Designing a minibinder against a DUF3750 domain

The target is the DUF3750 domain-containing protein from Armatimonadota bacterium, possibly a single domain of the full protein.

Target sequence: MMSDSAPPSDAFPSASPVVELWYAPLPPPLSQFAWHHWFVVREGDRADRWEVWQTRNAGGESRGHVVKNLMAPDRPVGGGDSVCLFTWRGDDAESLVRALRRAWENYPFQNVYRAFPGPNSNTFVAWILRRAGLGGDAALLLKRQAIGRGWWLG

Starting minibinder: DEEIRIKMRLLIGLFEAYLKYGRESPDFKKYYAKLSKYMSEEDIEMFLKFSPEELEALIAFFREALAQ

In silico complex, binder last:
């Protein structure tokens, strides 16, 4: 079995990754109280959206509730406009990309989903940040509206 | 922020009255009327479509948020 060590395809030059954290309010009635968070990885003209979604194997590239490119990078989820909350570049972005690529095997809740109290989309984002060595960023950036951000810590 | 905290307190009261006594309860009607000043009745009714287990989880979530 070829491991994840196989080089990425280089059909055109790869750019250094930029990783964005996005959120949007959940659909009514929760829109004022709770947000959905996700990552967007940008490499040159390519953008890959990474999130946990409520439906198993919903589309795009998916394994359980973990999905890549189920929807457009900035598409909200029915509760109001999306917001790019933060952007990582350099070593931090590279660490996040490694954590995301390994999430197919390593994320422990890919087959369990509960919108509240979790595990949910915010559980995934918080878990990835900590896996990438960015636990301080998780604590700073994920506010009370990120229901489930600490599900596994409890 | 203060308005959101008021909404959370009223939703807790509404859900507890709903789960214990149902829609005909005077407490339910009181919380519903107060809450209607802060959110649409459509949204209130969408909350009430959650299962009892989901409503209990929301009560716990709102209480935790209010404790901060």
């Amino acid at each position: 079995m070829m491991s994840d060590s196989a080089p990425p395809s280089d059909a055109f030059p790869s750019a250094s990754p930029v990783v964005e954290l996005w959120y949007a309010p959940l659909p009514p009635p929760l829109s004022q109280f709770a947000w959905h968070h996700w990552f967007v990885v940008r490499e040159g003209d390519r953008a890959d959206r990474w999130e946990v979604w409520q439906t198993r194997n919903a589309g795009g590239e998916s394994r359980g509730h973990v999905v890549k490119n189920l929807m457009a990078p900035d598409r909200p989820v029915g509760g109001g406009d999306s917001v790019c909350l933060f952007t990582w570049r350099g070593d931090d972005a590279e660490s996040l990309v490694r954590a995301l690529r390994r999430a197919w095997e390593n994320y422990p809740f890919q087959n369990v989903y509960r919108a509240f109290p979790g595990p949910n989309s915010n559980t995934f984002v918080a878990w990835i940040l900590r896996r990438a060595g960015l636990g301080g960023d998780a604590a700073l950036l994920l506010k009370r509206q990120a229901i489930g951000r600490g599900w596994w810590l409890g | 922020d203060e308005e959101i905290r008021i909404k959370m307190r009223l939703l807790i009261g509404l859900f507890e009255a709903y789960l214990k006594y149902g829609r005909e309860s005077p407490d339910f009607k009181k919380y519903y009327a107060k809450l209607s000043k802060y959110m649409s009745e459509e949204d209130i009714e969408m909350f009430l479509k959650f299962s009892p287990e989901e409503l209990e989880a929301l009560i716990a979530f709102f209480r935790e948020a209010l404790a901060q």

All structures and changes in binding described here are computational predictions, and none has been confirmed by measurement.

Were the starting binder, our initial template, to take on A57Q and L58F, the predicted result would be a loss of binding. In the template, Ala57 and Leu58 sit side by side in helix 4, both against Phe116 in a target loop. The variant cannot be placed reliably on the target, so its contacts are unknown. Two larger side chains may crowd that ring, but we cannot tell which edit is responsible. Neither is kept.

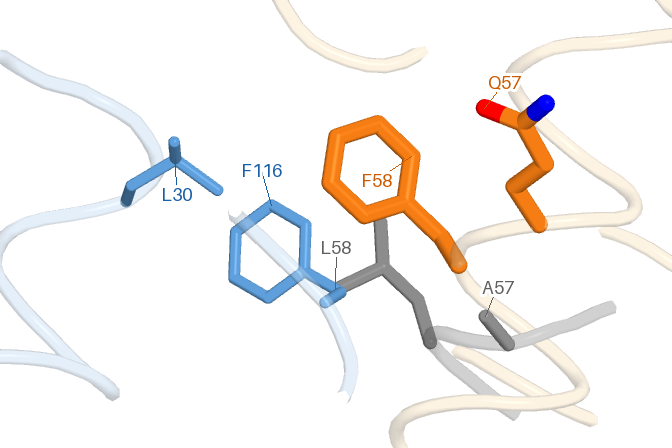
A57Q and L58F near target Leu30 and Phe116, with old side chains in gray, new ones in orange and target residues in blue. In every panel, a dashed line is a polar contact in that particular model; the text follows the consensus of the predictions, so the two can differ.

The variant with F50I and F62L is predicted to bind the target far worse. Binder Phe50, in the loop before helix 4, spans target Pro29 and Phe116, while binder Phe62, in helix 4, meets target Phe33. No dependable binding arrangement emerges for the variant. Both edits exchange a broad, flat ring for a smaller branched group, which probably covers these surfaces less well, although their separate effects are unresolved. The template stands.

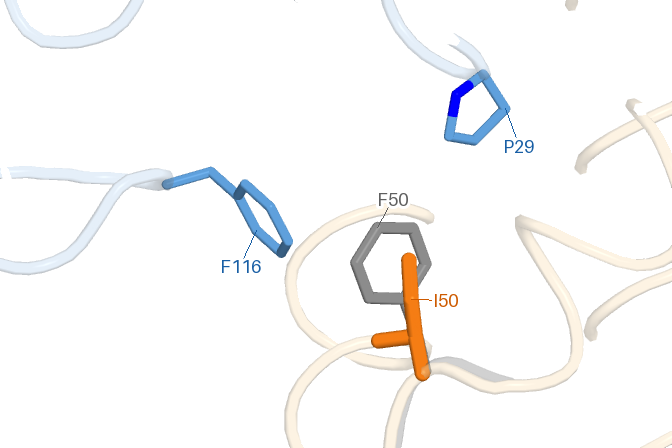
F50I near target Pro29 and Phe116, with the variant laid onto the template's pose.

With F62I alone, the binder is expected to fall far short of the template. The phenylalanine that reaches target Phe33 is gone, and the modelled complex is again uncertain. Isoleucine is still hydrophobic, so that property alone seems insufficient. Together with the previous variant, this suggests that binder position 62 needs the reach or shape of a ring, and Phe62 stays.

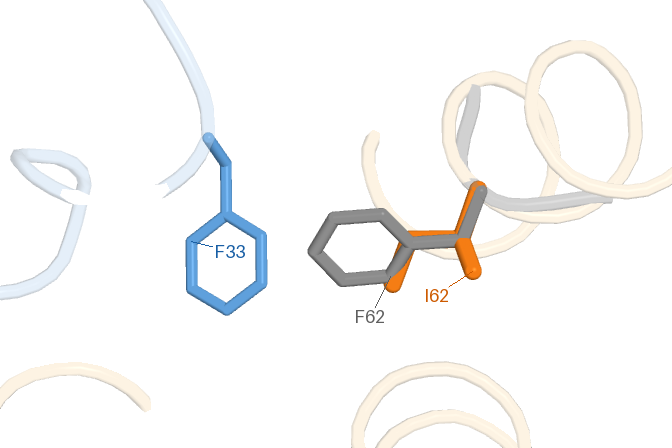
F62I near target Phe33, with the variant laid onto the template's pose.

In comparison to the template, the binder carrying F61W and A65E shows a predicted gain in affinity. Both positions lie in helix 4. Binder Phe61 touches only target Ile147, whereas the larger tryptophan also reaches target Phe33 and Phe116 in this model. Binder Ala65 just grazes target Arg144, while glutamate lies against it and brings a complementary negative charge. Either edit could help, and this variant does not separate them. Both enter the template.

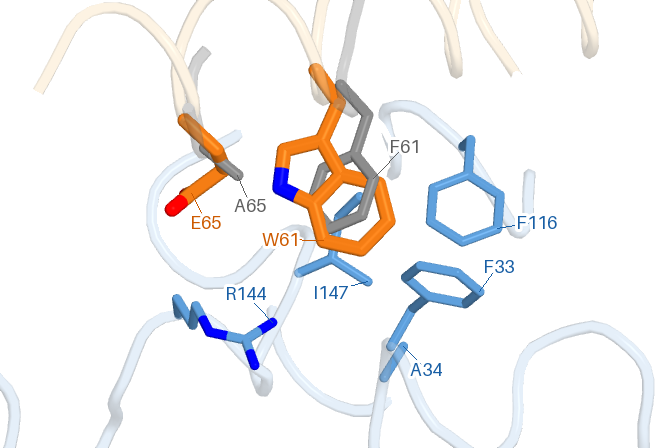
F61W and A65E among target Phe33, Ala34, Phe116, Arg144 and Ile147.

The M46F variant loses a great deal of predicted affinity. Binder Met46, in helix 3, lies across target Pro28 and Pro29, and phenylalanine shifts to target Pro29 and Leu30. New contacts appear elsewhere, including a salt bridge from binder Glu53 to target Arg114. However, binder Lys7 and Met39 lose target Phe33, and binder Phe50 loses target Pro29. The rigid ring seems to displace the binder where flexible methionine fits, and the new contacts do not compensate. Met46 is retained.

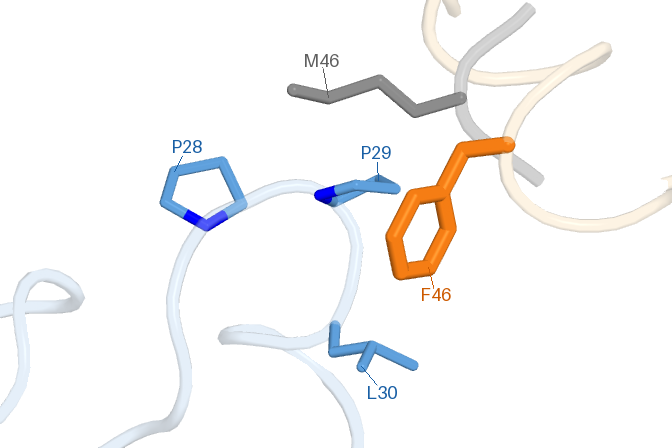
M46F beside target Pro28, Pro29 and Leu30.

Following M8F, the modelled complex is much less stable. Methionine at this position in binder helix 1 contacts target Phe33, and so does the new phenylalanine. What disappears is the contact between binder Phe62 and that same target ring. Several side chains share the space around it, so enlarging one plausibly pushes another away. The edit is discarded.

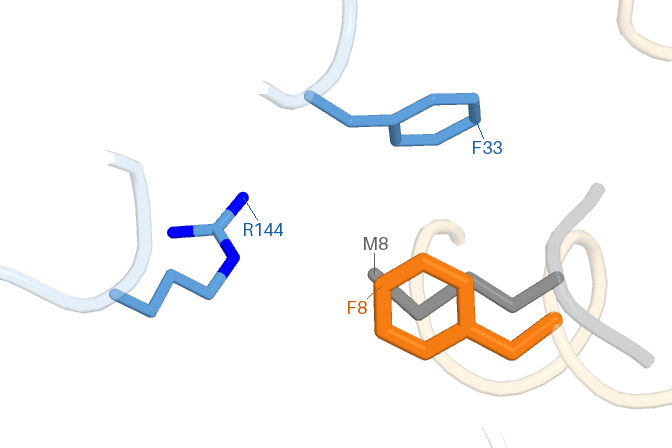
M8F near target Phe33 and Arg144.

Were the binder to take on F47Y, the predicted result would be a large loss of binding. Binder Phe47, in helix 3, nestles among Pro29, Leu30 and Phe33 of a target helix. Tyrosine adds only a hydroxyl, yet the variant finds no convincing position on the target. A likely explanation is that this snug, nonpolar site offers neither room nor a hydrogen-bond partner for the hydroxyl. Phe47 stays.

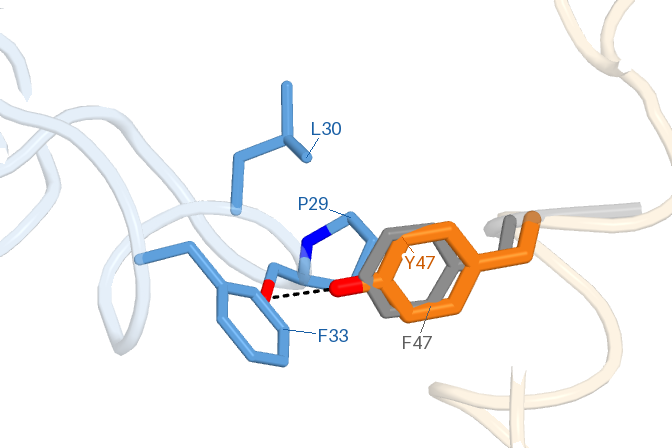
F47Y among target Pro29, Leu30 and Phe33.

The L11A variant is predicted to bind the target better. In binder helix 1, Leu11 presses against target Phe33, which alanine hardly reaches. Meanwhile binder Ile4 gains contact with target Gln145, and binder Lys7 forms a hydrogen bond to the backbone of target Gln32. Binder Arg5 also approaches target Arg144, a pairing of like charges that would normally be unfavorable. Removing bulk may let the helix settle closer, so giving up one contact can benefit the whole interface. Ala11 joins the template.

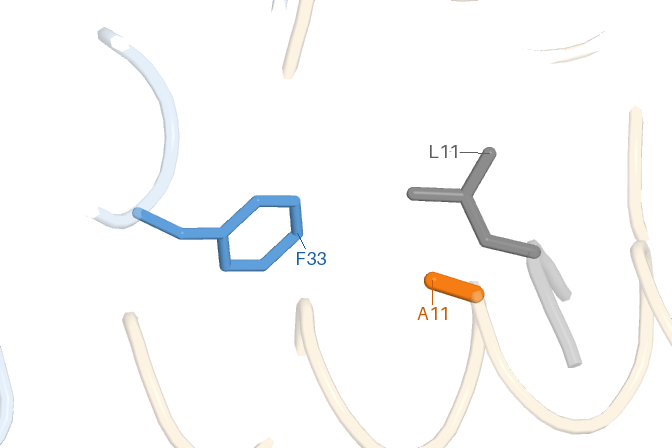
L11A beside target Phe33.

With I4V and M39I, the binder underperforms the template in the prediction. Binder Ile4, in helix 1, touches target Phe33, Arg144 and Gln145, but the shorter valine keeps only a marginal contact with the arginine. At binder loop position 39, isoleucine meets target Gln32 and Phe33 just as methionine does. Binder Glu65 also loses the salt bridge and backbone hydrogen bond it makes with target Arg144 in the template. The contacts point toward lost reach at position 4, though M39I may contribute. Both edits are dropped.

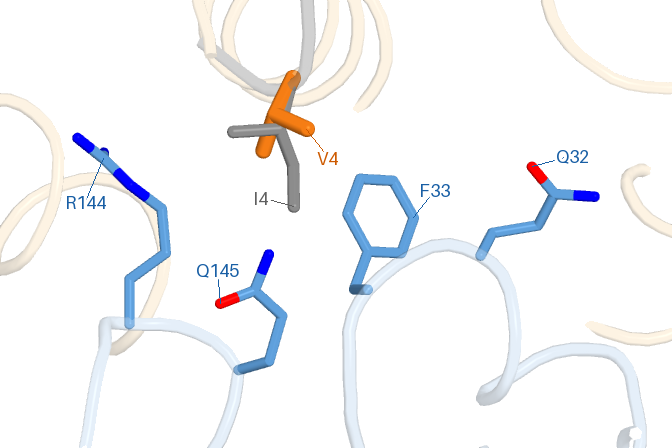
I4V near target Gln32, Phe33, Arg144 and Gln145.

Relative to the template, the binder carrying F47A and L58S shows a large computed loss of affinity. Binder Phe47 contacts target Pro29, Leu30, Gln32 and Phe33 at this stage, and binder Leu58 contacts target Phe116. Alanine removes the ring, and serine puts a small polar group in place of a hydrophobic one. The variant has no trustworthy placement, probably because two nonpolar patches are stripped at once. We cannot apportion the loss, and the template is unchanged.

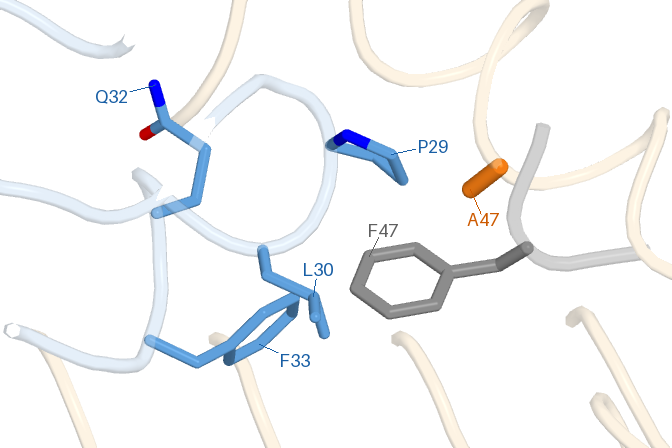
F47A among target Pro29, Leu30, Gln32 and Phe33.

The W61F variant, which restores the starting residue, is predicted to lose affinity. In the current template, Trp61 links target Phe33 and Ile147. Phenylalanine keeps target Ile147 and picks up target Pro117, but no longer reaches target Phe33. Because Glu65 remains in the binder, this comparison shows that tryptophan contributes in its own right, presumably through its broader surface. Trp61 is kept.

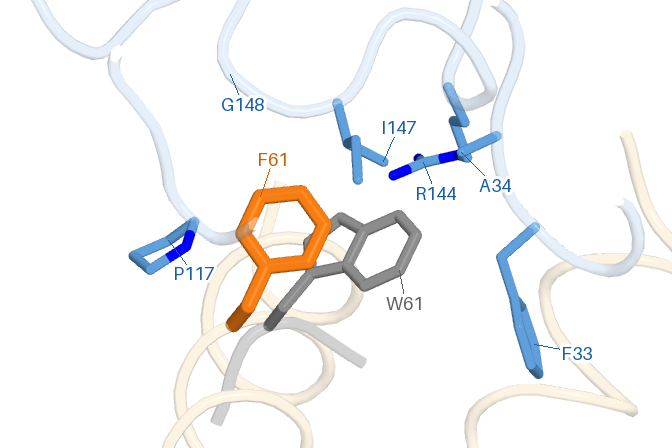
W61F near target Phe33, Pro117, Arg144 and Ile147.

Following F50Y and A57F, the modelled complex is about equally stable. Binder Tyr50 preserves the contacts of phenylalanine with target Pro29 and Phe116. Binder Phe57 keeps alanine's contact with target Phe116 and adds target Pro117. Unless the effects cancel, this loop position accepts a hydroxyl more readily than binder position 47 does, and extra bulk at 57 brings little. Neither edit is adopted.

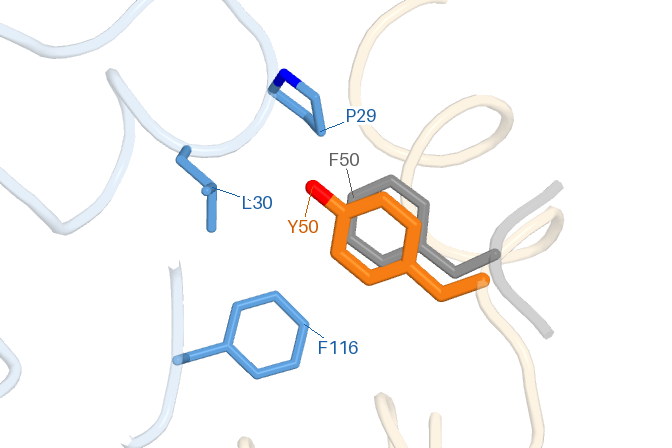
F50Y near target Pro29, Leu30 and Phe116.

Were the binder to take on E42R and A57G, we would expect essentially no change in binding. Binder position 42, in helix 3, has no lasting contact with the target as either glutamate or arginine. Glycine at 57 gives up most of alanine's contact with target Phe116. Since both glycine and phenylalanine appear in neutral variants, binder position 57 seems to carry little of the interface. The template stays as it is.

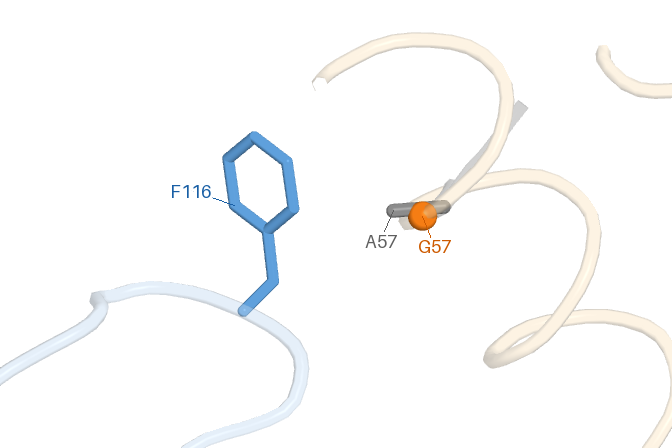
A57G beside target Phe116.

The I4L variant is predicted to bind the target better. Leucine touches the same target residues as isoleucine, namely Phe33, Arg144 and Gln145, so the contacts do not explain the gain. Leucine branches farther from the backbone than isoleucine or valine and generally suits helices better, which may improve the fit or steady binder helix 1. Leu4 is carried forward.

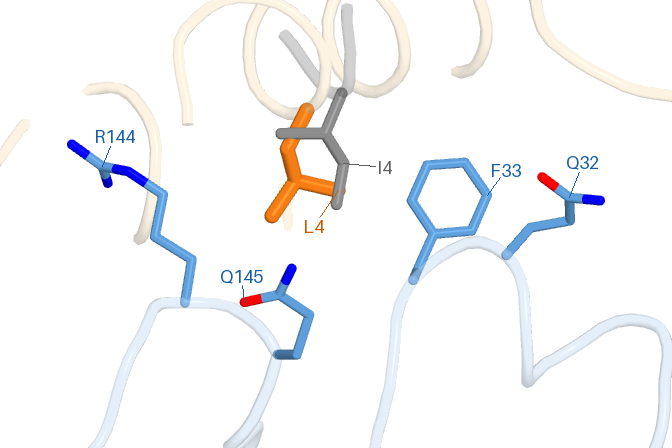
I4L among target Gln32, Phe33, Arg144 and Gln145.

With L58Y, the binder is expected to underperform the template. Tyrosine keeps leucine's contact with target Phe116 and extends to target Leu30, while binder Trp61 gains target Ala34 and Phe116. In exchange, binder Phe50 loses target Leu30 and binder Glu54 loses target Phe116. The ring appears to intrude on its neighbors, which would also fit the earlier variant containing L58F. Leu58 remains.

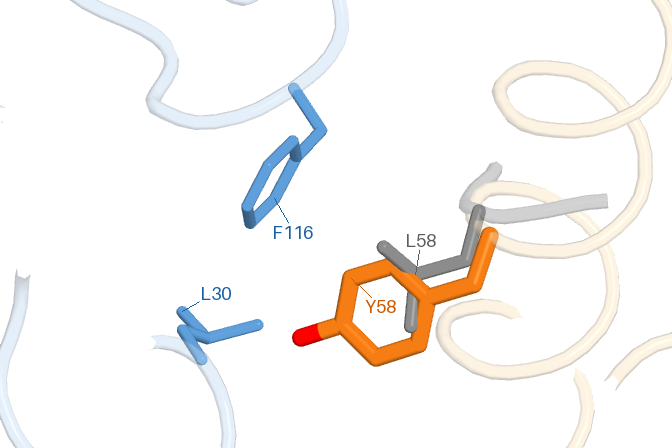
L58Y near target Leu30 and Phe116.

In comparison to the template, the binder carrying F47M shows a large predicted loss of affinity. Methionine still meets target Pro29 and Phe33, but lacks phenylalanine's contact with target Leu30. Binder Asp43 also loses target Gln32, and the salt bridge from binder Glu65 to target Arg144 breaks. Considering tyrosine and alanine as well, we can infer that the site favors the particular shape of a plain aromatic ring. The edit is rejected.

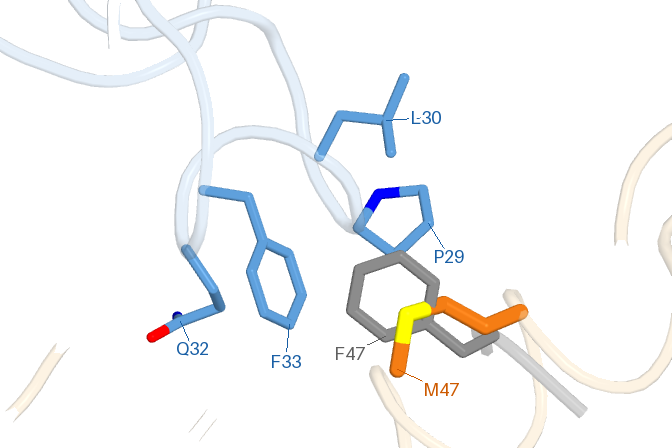
F47M among target Pro29, Leu30, Gln32 and Phe33.

The best design overall carries I4L, L11A, F61W and A65E. It is predicted to bind far better than the starting binder, and its interface is modelled with confidence.

Final minibinder: DEELRIKMRLAIGLFEAYLKYGRESPDFKKYYAKLSKYMSEEDIEMFLKFSPEELEALIAWFREELAQ

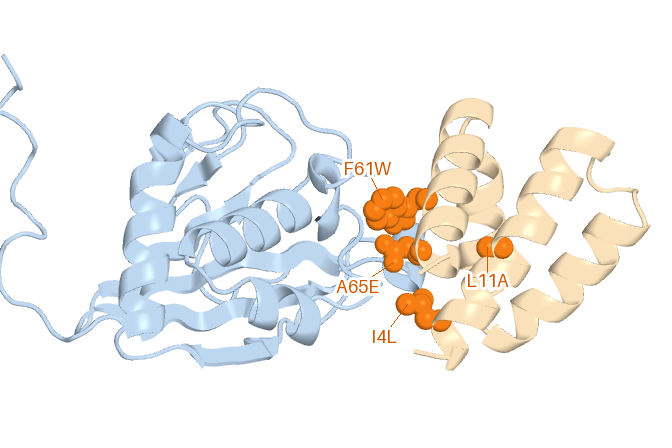
The whole final complex, with the target in pale blue, the binder in pale orange and side chains that differ from the start as orange spheres.

The predictions favor a binder that closely surrounds the hydrophobic patch at target Pro29, Leu30 and Phe33. Binder Phe47 and Phe62 appear central, supported by flexible methionines at 8 and 46, leucine at 4 and a small alanine at 11. Target Phe116 is best served by an aromatic ring at binder position 50 and leucine at 58, and target Ile147 by tryptophan at 61. Binder positions 42 and 57 seem permissive.

At the rim, the final model favors polar partners. Binder Lys7 and Asp43 form hydrogen bonds with target Gln32, binder Asp1 and Glu65 form salt bridges with target Arg144, and Glu65 also pairs with target Arg149, although none of these residues is varied alone. The predictions argue against rings at binder positions 8, 46 and 58, against a hydroxyl or a missing ring at 47, and against smaller side chains at 61 and 62. They favor side chains that fill their own space while leaving their neighbors' contacts intact.